Designing a small helical binder for coiled-coil domain-containing protein 25

This site poses a problem of mixed chemistry. Its strands and loops offer threonines, aromatic rings and backbone hydrogen-bonding groups, while a neighbouring helix carries both positive and negative charges. A binder must cover the nonpolar patches without leaving polar groups short of partners.

Target sequence: MVYYFTSNVVDPPAVLYMGDDKEENELLIKYGWPEDVWFHVDKLSSAHVYLRLQTGQQISDISEDLIEDCCQLVKANSIEGCKLSETDVVYTMWGNLKKTGDMVTGQVGFHKNKDVKKVRVQKQREIINRLNKTKTHATGVDFRQLREQRDMEERQKVKEKQKQFLNEEKAKREAIERESKNMSYDRVFTPEQMSTTNKNTEGRDLEEDFM

Starting binder, 65 residues: QSSLSPSEQAQPILRILIQLMERAARGGSEASRRRFRAAQRASIEVSRLLEQLEAEERRRRRRRQ

Co-folded model of the target and the binder:
Amino acid sequence: MVYYFTSNVVDPPAVLYMGDDKEENELLIKYGWPEDVWFHVDKLSSAHVYLRLQTGQQISDISEDLIEDCCQLVKANSIEGCKLSETDVVYTMWGNLKKTGDMVTGQVGFHKNKDVKKVRVQKQREIINRLNKTKTHATGVDFRQLREQRDMEERQKVKEKQKQFLNEEKAKREAIERESKNMSYDRVFTPEQMSTTNKNTEGRDLEEDFM
Amino acid sequence: QSSLSPSEQAQPILRILIQLMERAARGGSEASRRRFRAAQRASIEVSRLLEQLEAEERRRRRRRQ
């Protein structure tokens, strides 16, 4: 079972998701998205909370209010951490999570310890209550299929941007070539010589000649 | 046809609504914001209905035992 939450401290609202148990957490670690940010209570057992960023958004772009919402959610979903007035929360990009074959279920390492952020969090019931009003639960989510679909769509966006860039570069070259020919005619023909303005070679297929 | 409980049959609807909500959150337009709000509201309502169905199914099971 996976829980979904939304935070309206940013616009558009942010989507958060949380695994229900160790088995769901293993799937979320395996099939997370490159733009996901993982939150966990430091040194205690806790839920795994993920913030899904926009593509290309960096961890430094996250507002303090949104970080606070994510920290409150993961603290509230820690058996020991929820009882403490304050606790430390760690967060990092999903891609920094390290899972090796010798690790037990629920164990997570990091590729770069320096990329892990840490925040001290004090319980705020107002935030927890606000987030819980947005809570939904889903079963049978195919995280592998969702990640594969996300990757396919991102590849399509890259292809469309590349195609658009190439078409724009072609149009720029053609416009420059037309302008160069027009400027050549304009510079040769002064106002006193402009009897030829309505004649000449402006109707030619420049694409074949340009190559 | 249906070895699935009513709540289990309705779960695919919630999954679709959540995916629509997530997709709309990634858009930048005003239209995307409207779609997000609609999908979010529907997701919450369906999730509450599923919780009610699950509770009824548990009560029905206890009475039969």

All structures and binding changes here are computed predictions, not measurements. Every replacement is in the binder, and each design is built on, and compared with, the best design so far.

1. Q: p.Met21Ile with p.Glu51Tyr: keep or toss, binding-wise?

A: Toss; predicted binding worsens sharply. In the starting binder, Met21 in the first helix rests against target Thr6 and Val15, and Glu51 in the second lies against target His137. Branched isoleucine and bulky tyrosine may fit these places poorly, but the variant has no reliable placement on the target, so neither can be singled out.

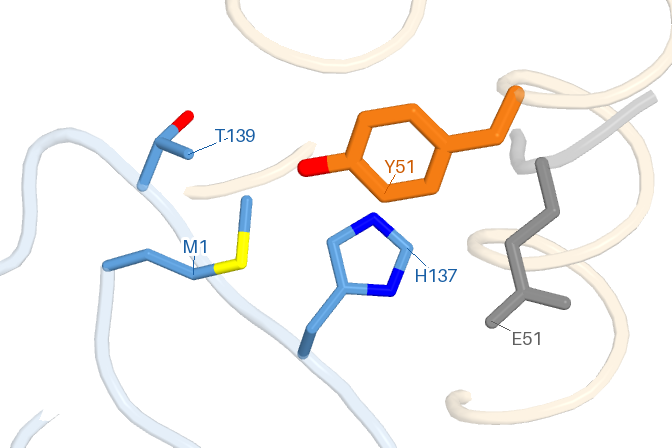
p.Glu51Tyr, overlaid on the earlier pose near target His137 and Thr139, with the old side chain gray, the new one orange and target residues blue. These views use one predicted model apiece and draw its polar contacts as dashes; the text follows the consensus of the predictions, so the two can differ.

2. Q: Do p.Glu22Asp and p.Arg26Asn strengthen the binder's hold on the target?

A: No, predicted binding gets much weaker. In the first helix, Glu22 forms a salt bridge with target Arg52, while Arg26 touches target Trp33 and pairs with target Glu35 and Glu154. Both replacements shorten the reach, and asparagine drops a charge. The new contacts are unknown because the modelled complex is uncertain.

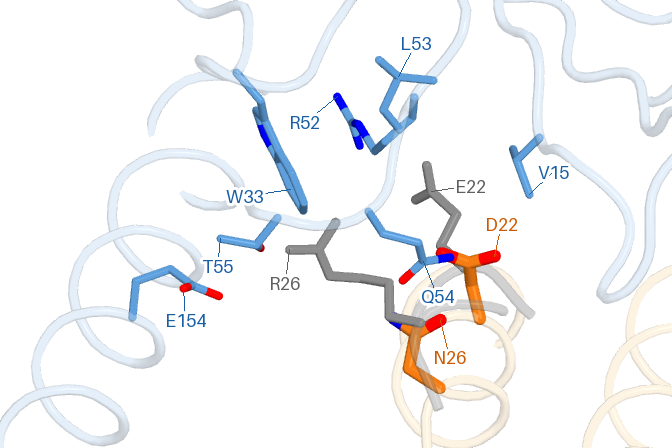
p.Glu22Asp and p.Arg26Asn, overlaid on the earlier pose near target Trp33, Arg52 and Glu154.

3. Q: Is the p.Gln11Thr, p.Arg15Ser variant a stronger or weaker binder than the best design so far?

A: A far weaker one, by prediction. Both original first-helix residues hydrogen-bond to the backbone of target Thr139, and Arg15 also lies along target Gly140 and Val141. Threonine and serine are plausibly too short to reach this loop, though no dependable pose emerges to confirm it.

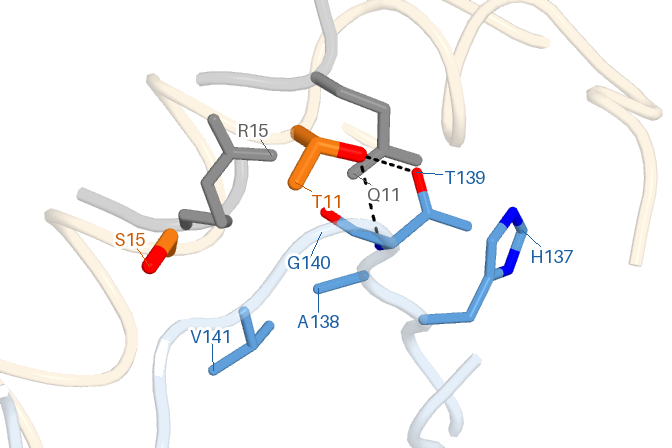
p.Gln11Thr and p.Arg15Ser beside target Thr139, Gly140 and Val141.

4. Q: Do p.Arg26Gln and p.Gly27Tyr weaken binding?

A: Yes, greatly, in the prediction. Glutamine cannot make the salt bridges of Arg26. Gly27, in the loop between the binder's helices, has no lasting target contact, but tyrosine there could restrict the turn. The variant's position is unresolved, and so is the cause.

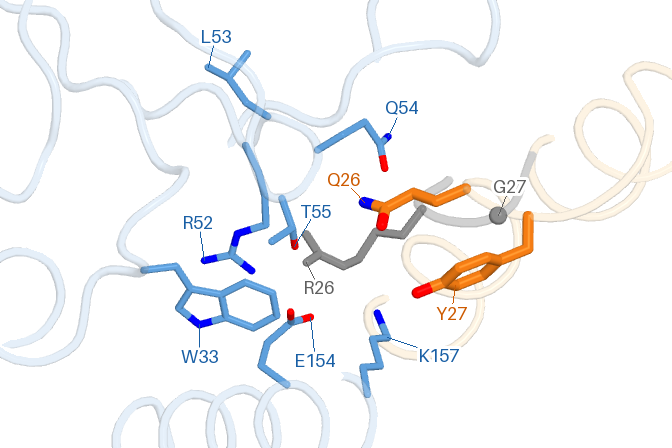
p.Arg26Gln and p.Gly27Tyr, overlaid on the earlier pose near target Trp33, Gln54 and Glu154.

5. Q: What do p.Gln40His and p.Glu54Asp do to affinity?

A: They lower predicted affinity substantially. In the second helix, Gln40 hydrogen-bonds to target Thr6, and Glu54 only grazes target His137. No trustworthy complex is obtained, so there are no new contacts to explain the drop.

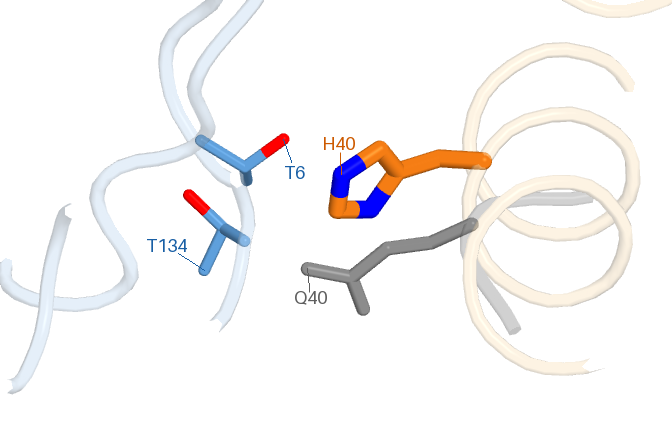
p.Gln40His beside target Thr6 and Thr134.

6. Q: Is binding lost with p.Glu22Leu and p.Ser43Ala?

A: No, predicted binding improves. Position 22 trades its salt bridge with target Arg52 for leucine packing against target Tyr4 and Val15, a nonpolar patch that should suit it. In the second helix, Ala43 skims target Thr136 as serine did, and alanine generally favors a helix. Binder Ile44 gains contact with that threonine, while binder Gln11 loses its backbone hydrogen bond to target Thr139. Leucine offers the more visible explanation, but neither replacement is tested alone. Both are carried forward.

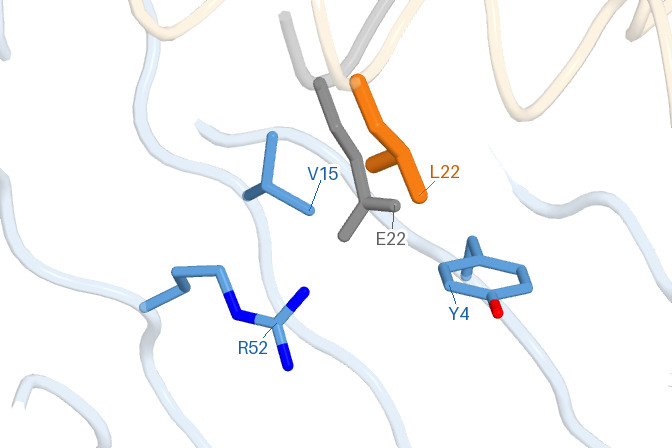
p.Glu22Leu beside target Tyr4, Val15 and Arg52.

7. Q: p.Gln40His with p.Arg48Lys: keep or toss?

A: Toss; computed binding falls steeply. His40 gives up glutamine's hydrogen bond to target Thr6, but nestles against target Thr6 and Thr134 and bonds to the latter's backbone. Further along the helix, Lys48 loses arginine's faint contact with target Lys133, and binder Ile44 leaves target Thr134. These modest shifts do not explain so large a fall.

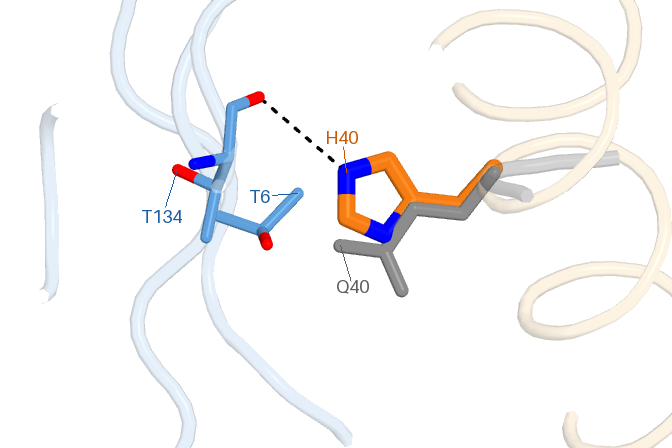
p.Gln40His between target Thr6 and Thr134.

8. Q: Do p.Leu14Ala and p.Gln40His strengthen the binder's hold?

A: Yes, predicted binding strengthens. His40 again exchanges the bond to target Thr6 for packing on both threonines and a bond to the backbone of target Thr134. Ala14, in the first helix, only brushes target His137, as leucine did. Binder Ile18 now meets that histidine, although binder Ser47 loses a hydrogen bond to it. Binder Ala43 settles on target Thr136, and binder Gln11 regains the backbone of target Thr139. The smaller alanine may allow closer seating; since His40 also appears in two much poorer designs, the credit belongs to the pair. Both are carried forward.

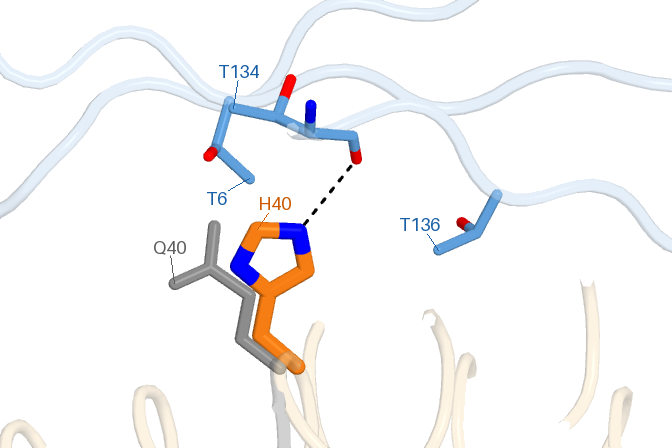
p.Gln40His among target Thr6, Thr134 and Thr136.

9. Q: Is the p.Gln11Asn, p.Arg26Gln variant stronger or weaker than the best design so far?

A: Neither; it is predicted to bind about equally, and is not adopted. Asn11 preserves glutamine's hydrogen bonds and packing with target Thr139. Gln26 gives up target Trp33 and salt bridges with target Glu153 and Glu154, merely grazing target Arg52 and Gln54. It also removes a positive charge from beside target Arg150 and Lys157, which may compensate. This tolerance casts suspicion on Tyr27 in design 4, although the surrounding binder differs.

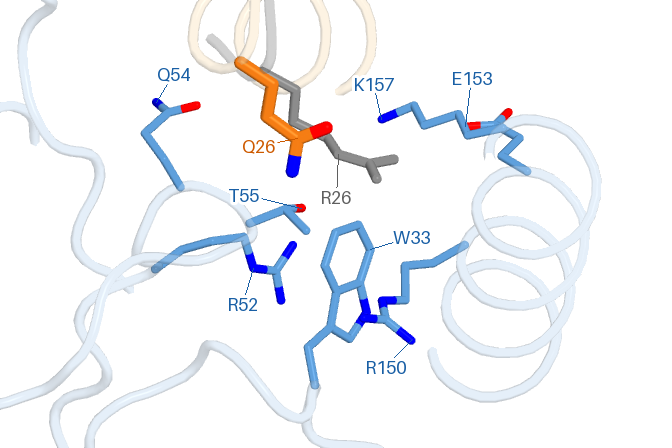
p.Arg26Gln near target Trp33, Arg150, Glu153 and Lys157.

10. Q: Do p.Leu50Val and p.Gln52Arg weaken binding?

A: No, predicted binding looks unaffected. In the second helix, Val50 leans on target His137 as leucine does, so the smaller nonpolar group seems sufficient here. Position 52 stays clear of the target with either side chain. Neither replacement is kept.

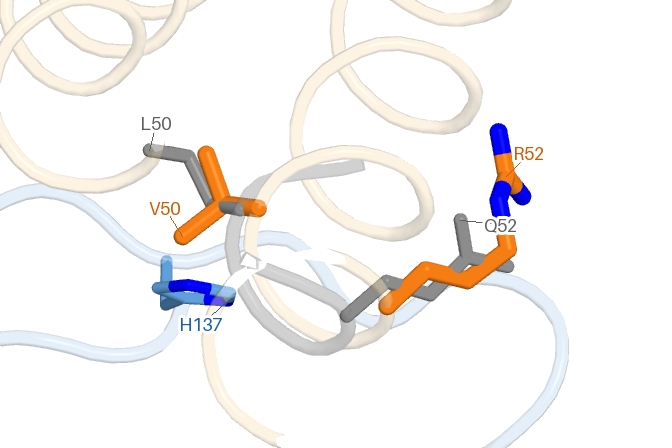
p.Leu50Val and p.Gln52Arg, shown with target His137.

11. Q: What do p.Gln11Asp and p.Ala55Arg do to affinity?

A: They lower the predicted affinity. Asp11 retains the hydrogen bonds and packing with target Thr139, and second-helix position 55 is out of contact before and after, so contacts do not explain the loss. One possibility is that partly burying a charged carboxylate costs more than burying a neutral amide.

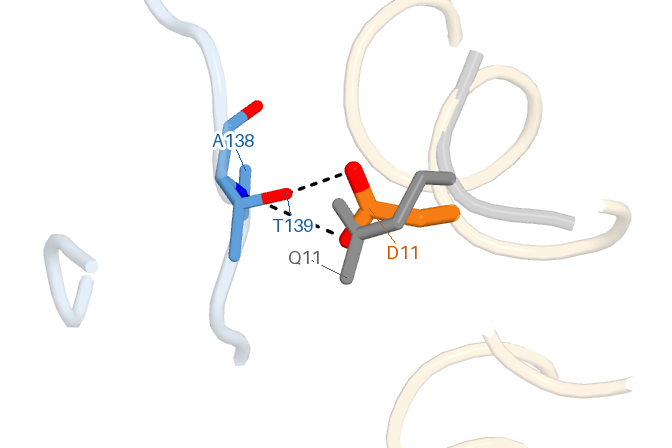
p.Gln11Asp beside target Ala138 and Thr139.

12. Q: Is binding lost with p.Ser3Gly and p.Gln11Asp?

A: Yes, predicted binding declines sharply. Position 3, in the binder's opening loop, has no persistent target contact either way. Asp11 still touches and hydrogen-bonds to target Thr139 but loses the bond to its backbone. Unlike an amide, a carboxylate cannot donate a hydrogen bond, which may matter here.

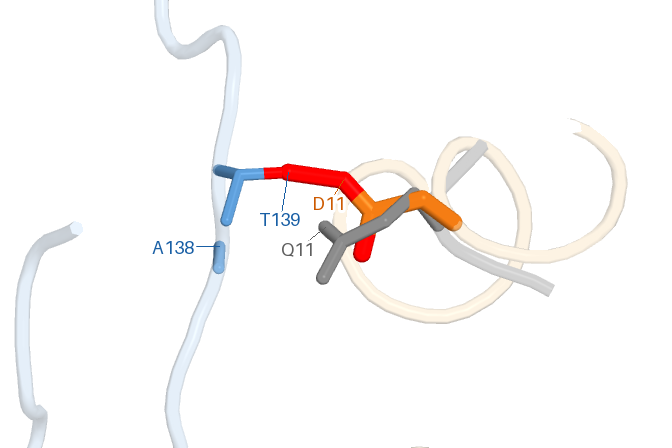
p.Gln11Asp next to target Ala138 and Thr139.

13. Q: p.Glu30Pro with p.Arg48Lys: keep or toss?

A: Either; predicted binding is essentially unchanged, and the best design so far stands. Neither second-helix position holds the target before or after. Proline is probably tolerated because it falls near the helix's start. Lys48 appears harmless here, which leaves design 7 unexplained.

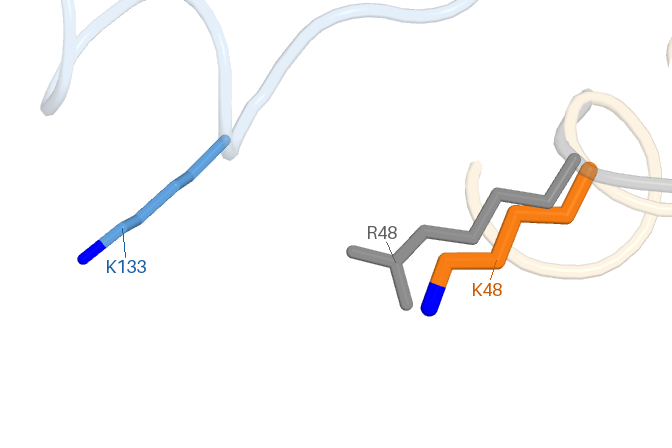
p.Arg48Lys, shown with target Lys133.

14. Q: Do p.Gln11Asp and p.Leu50Val strengthen the binder's hold?

A: No, predicted binding gets far weaker. Asp11 keeps hydrogen bonding to target Thr139 but loses the packing and the backbone bond. Val50 slips off target His137, and binder Ile44 and Ser47 part from target Thr136. Because valine is tolerated in design 10 and every Asp11 design declines, aspartate is the likelier cause.

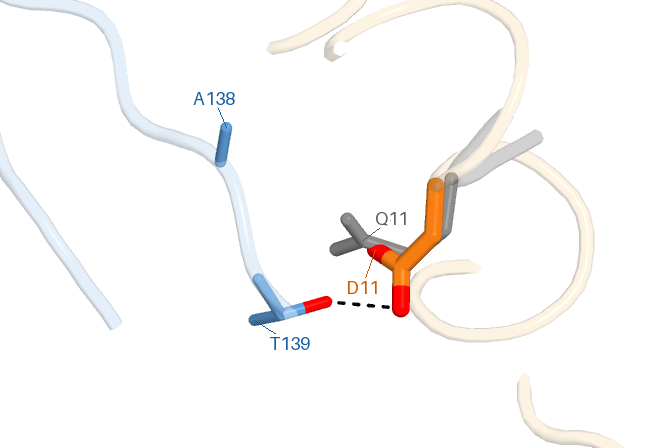
p.Gln11Asp alongside target Ala138 and Thr139.

15. Q: Is the p.Gln11Met, p.Met21Asn variant stronger or weaker than the best design so far?

A: Much weaker, as modelled. Methionine lacks the amide with which Gln11 bonds to target Thr139. Asn21 puts a polar group where methionine lightly touches target Tyr4 and Thr6. Either could hurt, and with no credible placement their effects cannot be separated.

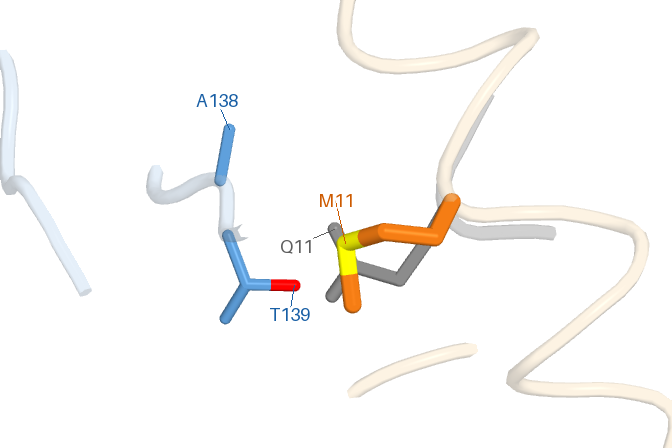
p.Gln11Met, overlaid on the earlier pose beside target Ala138 and Thr139.

The overall best is design 8, carrying p.Leu14Ala, p.Glu22Leu, p.Gln40His and p.Ser43Ala. It is predicted to bind far better than the starting binder, with a confidently modelled interface.

Final sequence: QSSLSPSEQAQPIARILIQLMLRAARGGSEASRRRFRAAHRAAIEVSRLLEQLEAEERRRRRRRQ

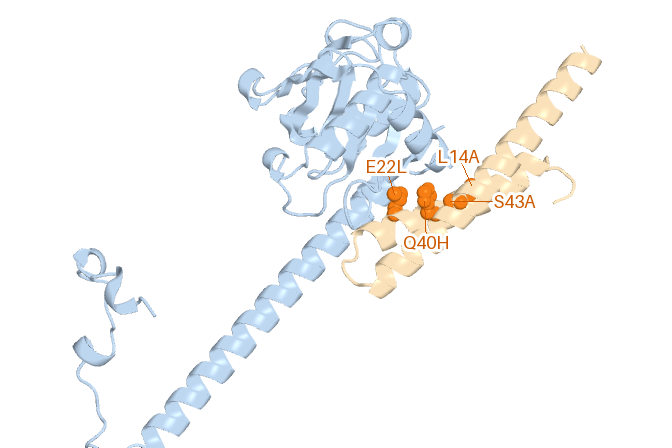
The final complex, with the target pale blue, the binder pale orange and the side chains that differ from the start as orange spheres.

What does this target want? The predictions favor nonpolar cover for its strands: binder Ile18 and Leu22 on target Tyr4, and binder Phe36 on target Thr6 and Pro13. They favor binder Ala43, Ile44 and Ser47 along target Thr136, with leucine or valine at binder position 50 against target His137. Binder His40 bridges target Thr6 and Thr134, but is favored only alongside a small Ala14.

At target Thr139, the predictions favor a neutral amide, glutamine or asparagine, at binder position 11, supported by the long Arg15. Binder Arg23 and Arg33 supply salt bridges to target Glu153 and Asp11, while those of binder Arg26 appear dispensable. The clearest thing to avoid is aspartate at binder position 11. Shortening binder positions 11 and 15 together, replacing Met21 or putting a bulky residue at Gly27 also looks risky, though the evidence comes only from paired replacements.